Editing a nanobody against an Actinomycetes core-binding domain

The nanobody covered a largely helical face of its target, a core-binding (CB) domain-containing protein from Actinomycetes, along with a short loop near the N-terminus. This surface mixed charged side chains with aromatic and aliphatic ones. All structures and binding effects described here were predicted by computation, and none was measured in a laboratory.

Target sequence: MQLLNLDKITLGMPGAWAGFLRDWDRTLRAGNYPETTRYNYLLAVAQLARYLGDRGPGGEEGTQDPVNVTKPQIEAFQAWMISSRSASTAVNKHKAMQQFFKWLAVDEGEIDRSPMEHVKQPRTSQKL

Starting nanobody: EVQLVESGGGVVQPGRSLRLSCAASGFSFDKLNMHWVRQAPGKGLEWIGNIQVVDFTAYNPSLKSLVTISRDDSTNTLYLQMNSLRAEDTAIYYCARGPAFGLNEHNPGKLESWGKGTLVTVSS

The predicted pose of the binder on its target:
Amino acid sequence: MQLLNLDKITLGMPGAWAGFLRDWDRTLRAGNYPETTRYNYLLAVAQLARYLGDRGPGGEEGTQDPVNVTKPQIEAFQAWMISSRSASTAVNKHKAMQQFFKWLAVDEGEIDRSPMEHVKQPRTSQKL
Amino acid sequence: EVQLVESGGGVVQPGRSLRLSCAASGFSFDKLNMHWVRQAPGKGLEWIGNIQVVDFTAYNPSLKSLVTISRDDSTNTLYLQMNSLRAEDTAIYYCARGPAFGLNEHNPGKLESWGKGTLVTVSS
């Protein structure tokens, strides 16, 4: 079974989100990234999109388009991943989001600055 | 017609495990996020967790070590595995359908389609 199914990952996603994820996969394929890396990256960013979709209309600009994602939105998602899953899961999602928004800012020029620029990676606990 | 039918509830002893099922029909189950929610006697709705179309799961932090959600898109069935059950896990357990994209787990009362629920009673 093929691990990466982009149609399934983007199912029901707002068009701008889906479009950028398809473009990002093309870039990652062109850079010869393994399927497992592309899967983990694309899935992590798709999970951010789904998390933001729950926030409804009325103030969540990143909900419909990744170019409008804000630092507070990313921090809320990261905290949610820590509480609902684990810190190590959140670290993996953080790394994927860092690569995506860097690509969106630097390579695609769709935003001036990555919203990840000042988001800290989750601390993985050494037991206190 | 959208239908969600929970089953597998009943009386179970503390410390035991239980698997609940939710049979779905009348919609494209394989295209929607699905949720489990419970309501203990005299209490409000408590979100248990969800499972996305790509099998990514998220859980209520207070329950995440005790529950596992899975889905079988070939049979349109949602599952809840509960382990190490306690008396406080006595509740009516509901499955619920999420919207087409994104689901606000912060307010389970706004989930749109619900089953009738299955009662789980944990007692000695």

Residues were numbered sequentially along each chain, not by an antibody scheme. Each mutant was made from and compared with the working design, the best so far, which at first was the starting nanobody.

1. K31I+N104Y left computed binding about the same. In CDR1, Lys31 had rested against target Leu11, while Asn104 in CDR3 had touched target Asp54 and hydrogen-bonded to it through the backbone. The mutant could not be placed reliably, so its contacts offered no explanation. Neither edit was kept.

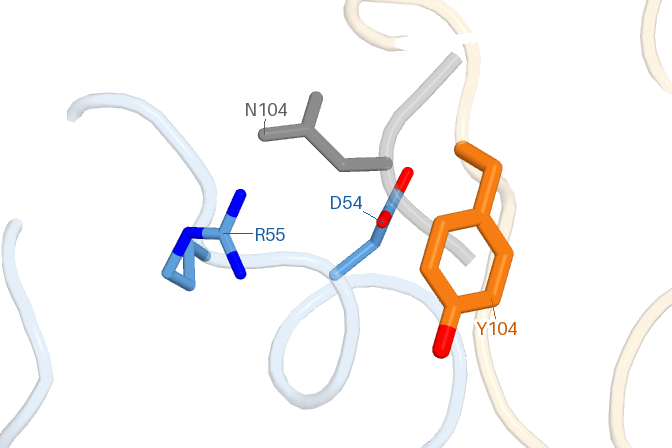
N104Y near target Asp54 and Arg55, with the old side chain gray, the new one orange and target residues blue. Here and below, any dashes link polar atoms that lie close in one sampled model; only those that persist from model to model count as bonds in the text.

2. With V53Q+A58D, computed binding went down. These small nonpolar CDR2 residues had lain against the target, Val53 at Lys8 and Ala58 at Trp80. No dependable pose emerged. A carboxylate beside the tryptophan may have been costly to strip of water, but the two edits were not separated, and both were dropped.

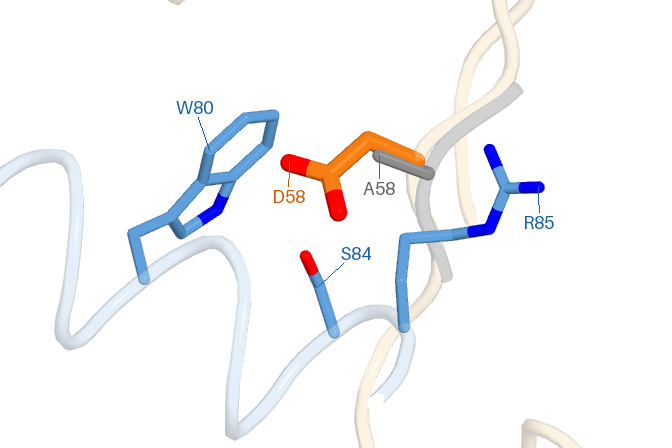
A58D, laid onto the earlier design's pose, with target Trp80, Ser84 and Arg85.

3. F56R+Y59D lowered computed binding and was discarded. In CDR2, Phe56 had nestled among target Gln47, Met81, Arg85 and Lys93, whereas Tyr59 had only grazed Ser84. The new contacts were uncertain. Arginine would have brought positive charge toward two basic residues, a plausible penalty, though losing the tyrosine could also have mattered.

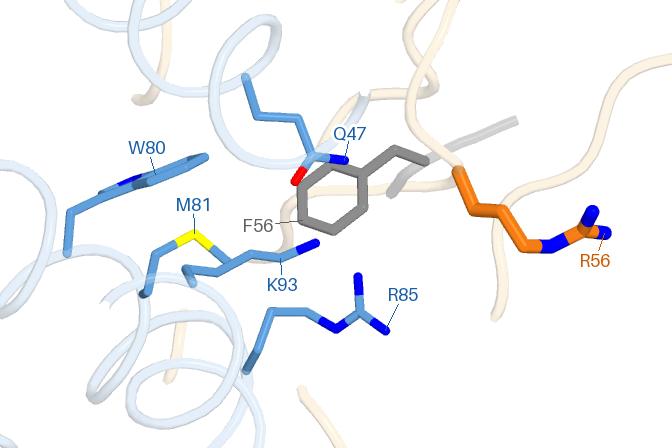
F56R, laid onto the earlier design's pose, among target Gln47, Trp80, Met81, Arg85 and Lys93.

4. D30R sent computed binding down. Asp30 in CDR1 had made no lasting contact with the target, and the mutant's position was unresolved. Contacts did not explain the cost of this charge reversal, and aspartate stayed.

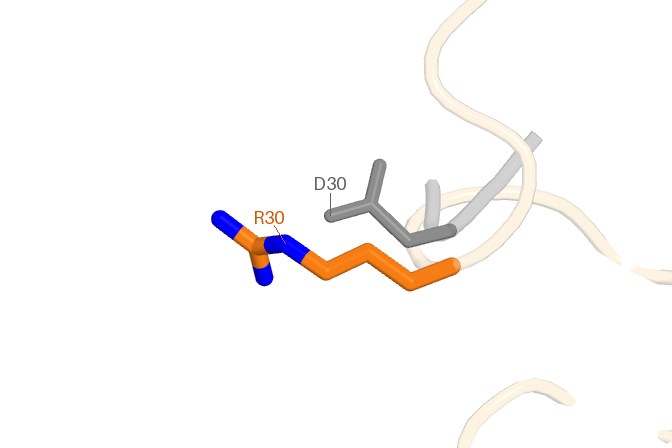
D30R, with no target residue close enough to be drawn.

5. For L103K+N104H, computed binding fell. Both original CDR3 residues had leaned on target Asp54 and formed backbone hydrogen bonds to it. Lysine might have paired with that aspartate, but there was no trustworthy pose to show it. The edits may have disturbed the loop shape that presented its backbone, and neither was retained.

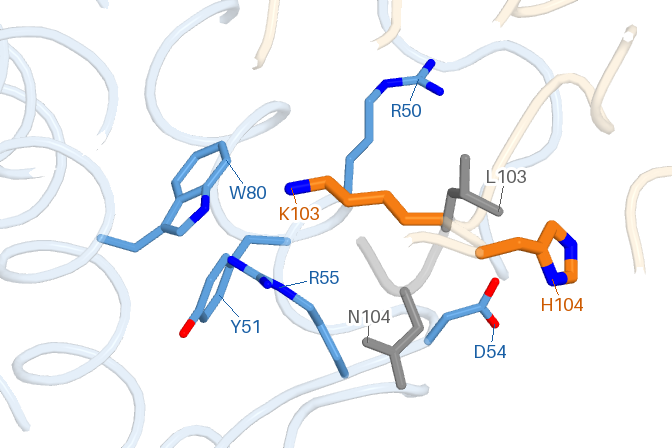
L103K+N104H beside target Arg50, Tyr51, Asp54, Arg55 and Trp80.

6. F101Y made no appreciable difference to computed binding. Phe101 in CDR3 had sat between the target's Gly12, Met13 and Pro14 loop and its helical Ala49 and Arg50. Tyrosine kept those contacts, reached Gly53 and hydrogen-bonded to the backbones of Ala49 and Thr63. Those bonds perhaps only repaid the cost of taking the hydroxyl out of water. The working design kept phenylalanine.

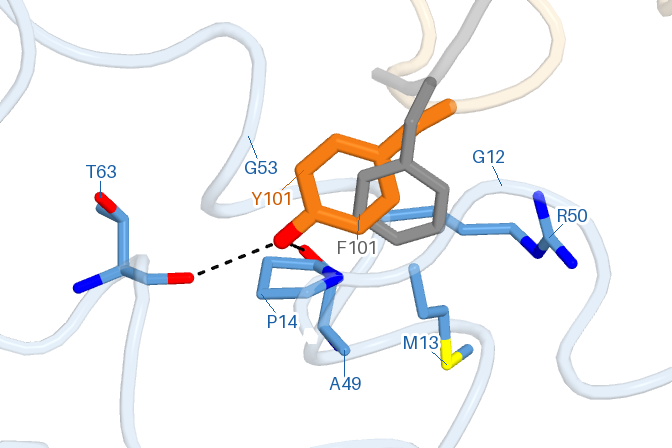
F101Y with target Gly12, Met13, Pro14, Ala49, Arg50, Gly53 and Thr63.

7. F56I reduced computed binding and was set aside. Isoleucine preserved hydrophobic character, but the mutant had no reliable placement. Its shorter, branched side chain probably could not span target Gln47, Met81, Arg85 and Lys93 as the flat ring had.

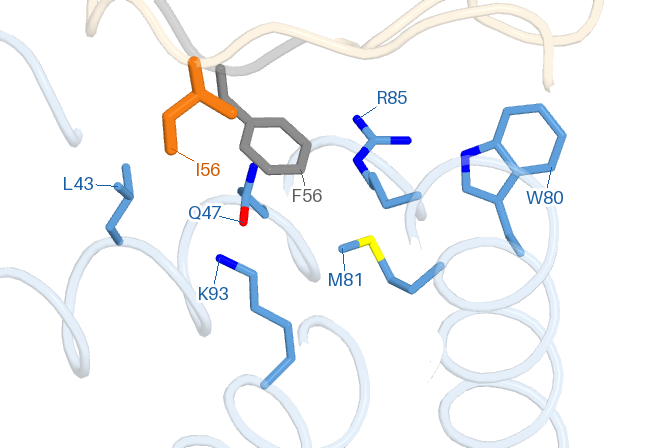
F56I among target Leu43, Gln47, Trp80, Met81, Arg85 and Lys93.

8. Under F56Y, computed binding declined. The ring that had contacted target Met81 and its neighbours gained only a hydroxyl, yet no convincing pose was found. This site may have lacked the room or the hydrogen-bond partner for a polar tip. Phe56 remained.

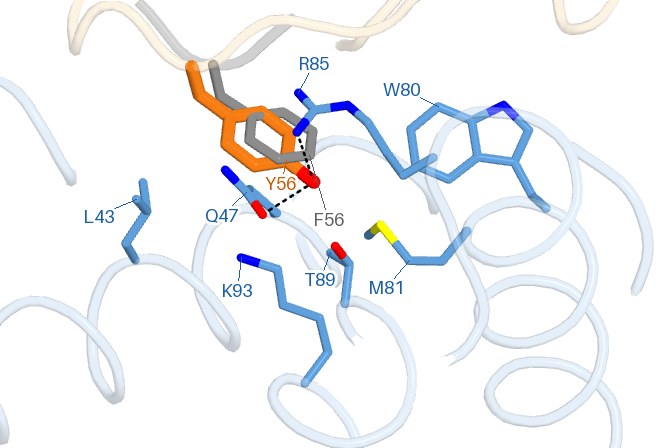
F56Y with target Gln47, Met81, Arg85, Thr89 and Lys93 among the surrounding residues.

9. V53G brought computed binding down and was not kept. Glycine removed the side chain that had touched target Lys8, and the resulting arrangement was uncertain. Lost packing or a more flexible CDR2 could each have accounted for the decline.

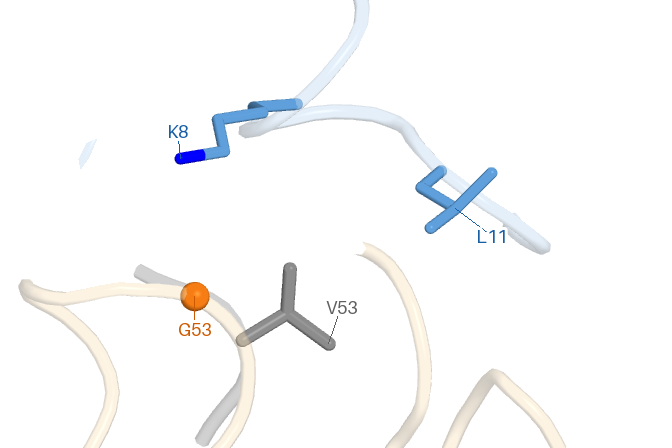
V53G near target Lys8 and Leu11.

10. F56M+F101L weakened computed binding. Flexible nonpolar side chains replaced the rings beside target Met81 and Pro14, respectively, and the complex could not be modelled with confidence. The result suggested that hydrophobicity alone was insufficient, although the share of each edit was unknown. The starting nanobody remained the working design.

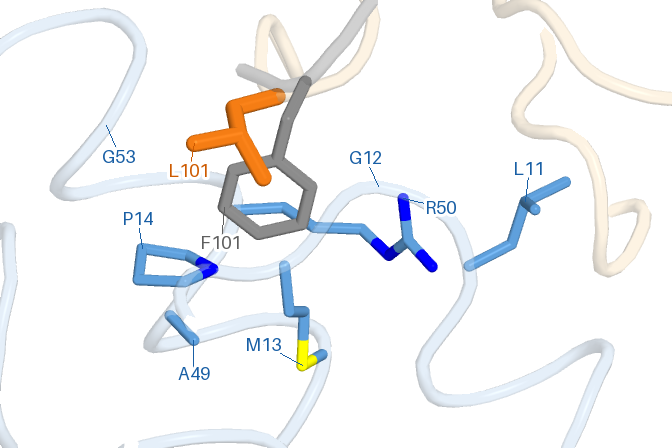
F101L beside the target loop from Leu11 to Pro14, with Ala49, Arg50 and Gly53.

11. With F101W+E105F, computed binding went up sharply. Trp101 kept the phenylalanine's contacts and extended to target Leu11. Also in CDR3, Glu105 had touched and hydrogen-bonded to target Trp80, but lay close to the like-charged Asp54. Phe105 instead packed against Tyr51, Asp54 and Trp80, while binder Asn104 lost its packing against Asp54. Relief of repulsion and broader aromatic contact were likely contributors, though neither edit was tested alone. This mutant became the working design.

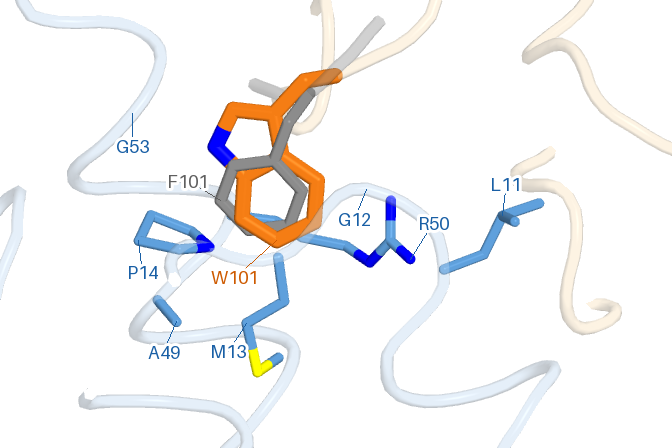
F101W with target Leu11, Gly12, Met13, Pro14, Ala49, Arg50 and Gly53.

12. F105R drove computed binding far down. Arginine still touched target Tyr51 and Trp80 and formed a salt bridge with Asp54. Elsewhere, binder Trp47 reached target Trp80, and binder Gln52 touched and hydrogen-bonded to target Arg50. A loss despite these additions suggested that position 105 was better served by a neutral ring than by a charge, even a complementary one. Phe105 stayed.

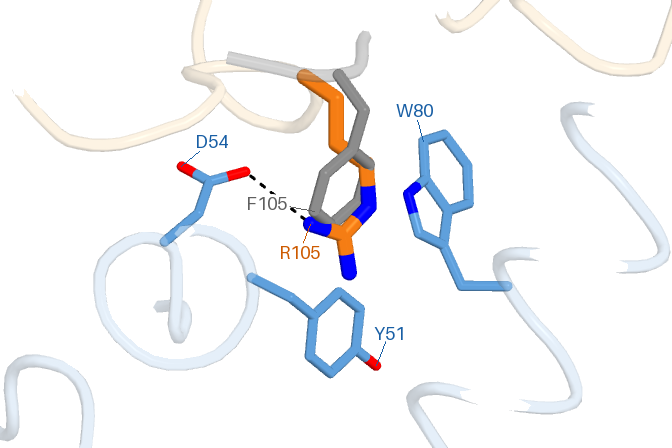
F105R against target Tyr51, Asp54 and Trp80.

13. T57E+W101Y decreased computed binding. In CDR2, Glu57 preserved threonine's backbone hydrogen bond to target Arg85. Tyr101 gave up target Leu11, gaining Gly53 and bonds to the Ala49 and Thr63 backbones. Target Trp80 lost binder Ala58 and Leu103 but gained Trp47, and binder Ala100 added a backbone bond to target Arg50. The smaller ring or the added charge could have been responsible, and both edits were dropped.

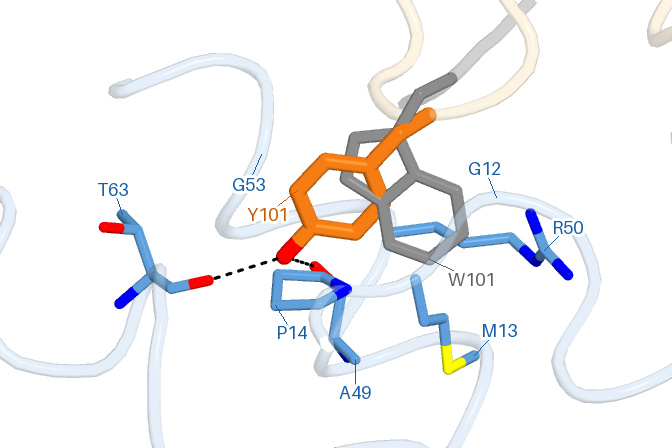
W101Y with target Gly12, Met13, Pro14, Ala49, Arg50, Gly53 and Thr63.

14. After V53E, computed binding dropped steeply. In the working design, Val53 had made a backbone hydrogen bond to target Lys8. Glutamate offered that lysine an opposite charge but yielded no credible pose. Together with the glycine and glutamine mutants, this suggested a preference for a compact nonpolar side chain, and valine was retained.

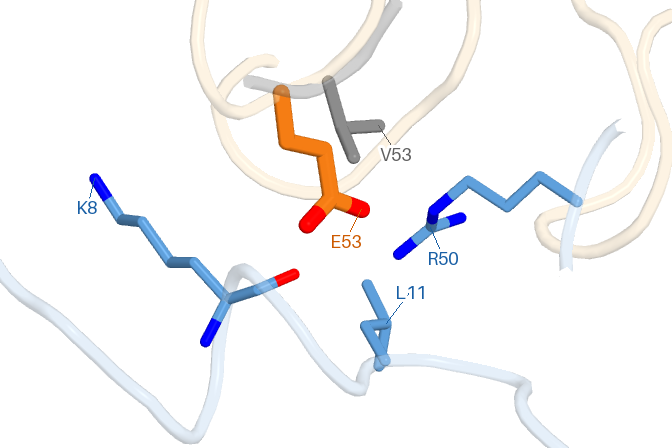
V53E near target Lys8, Leu11 and Arg50.

15. A58F raised computed binding by a large margin. Alanine had touched only target Trp80, whereas phenylalanine reached both Trp80 and Met81. Binder Trp47 also met Trp80, Val54 reached target Tyr39, and Tyr59 made a backbone hydrogen bond to target Ser84, although Leu103 left Trp80. The ring probably filled nonpolar space that alanine had left open. The edit joined the working design.

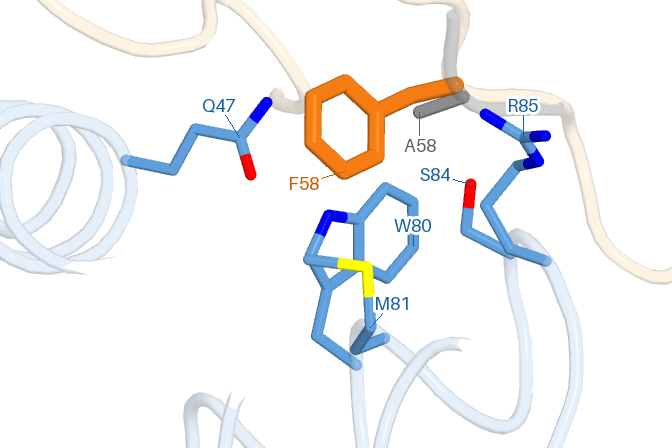
A58F among target Gln47, Trp80, Met81, Ser84 and Arg85.

16. P99S took computed binding down and was not adopted. Neither residue at this CDR3 position contacted the target consistently. Binder Phe58 gained contact with target Arg85, and Ala100 a backbone bond to target Arg50, but binder Val54 and Pro61 lost target Tyr39 and Trp80, respectively. Proline may have helped indirectly by restraining the loop.

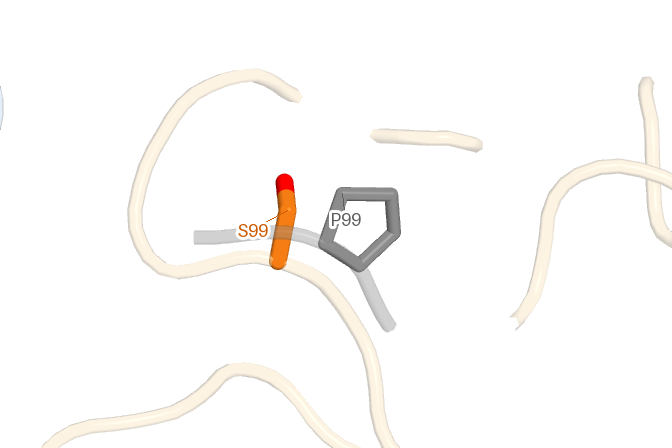
P99S, with no target residue near enough to be shown.

The best design overall carried A58F+F101W+E105F. Its computed binding was far above that of the starting nanobody, and its interface was predicted with moderate confidence.

Final nanobody: EVQLVESGGGVVQPGRSLRLSCAASGFSFDKLNMHWVRQAPGKGLEWIGNIQVVDFTFYNPSLKSLVTISRDDSTNTLYLQMNSLRAEDTAIYYCARGPAWGLNFHNPGKLESWGKGTLVTVSS

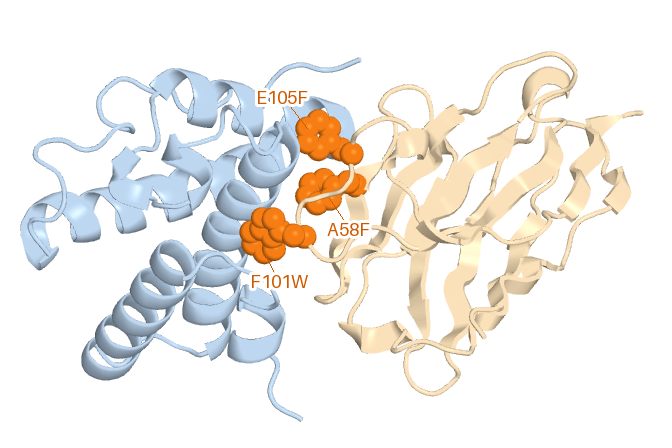
The whole final complex, with the target pale blue, the binder pale orange and side chains that differ from the start as orange spheres.

The predictions favored aromatic side chains at four binder positions. Phe56 lay among target Gln47, Met81, Arg85 and Lys93, and Phe58 covered Trp80 and Met81. Trp101 fitted between the target's Pro14 loop and Arg50, and Phe105 spanned Tyr51, Asp54 and Trp80, these two having improved computed binding as a pair. Around them, the favored design kept valines at 53 and 54 near target Lys8, proline at 99, and backbone hydrogen bonds from CDR2 to target Ser84 and Arg85 and from CDR3 to target Asp54.

The predictions disfavored replacing Phe56, even with tyrosine, and placing glycine at 53 or arginine at 30. They most strongly disfavored glutamate at 53 and arginine at 105, although each had an opposite charge nearby on the target. At these positions, well-fitted nonpolar contact appeared to be worth more than charge pairing.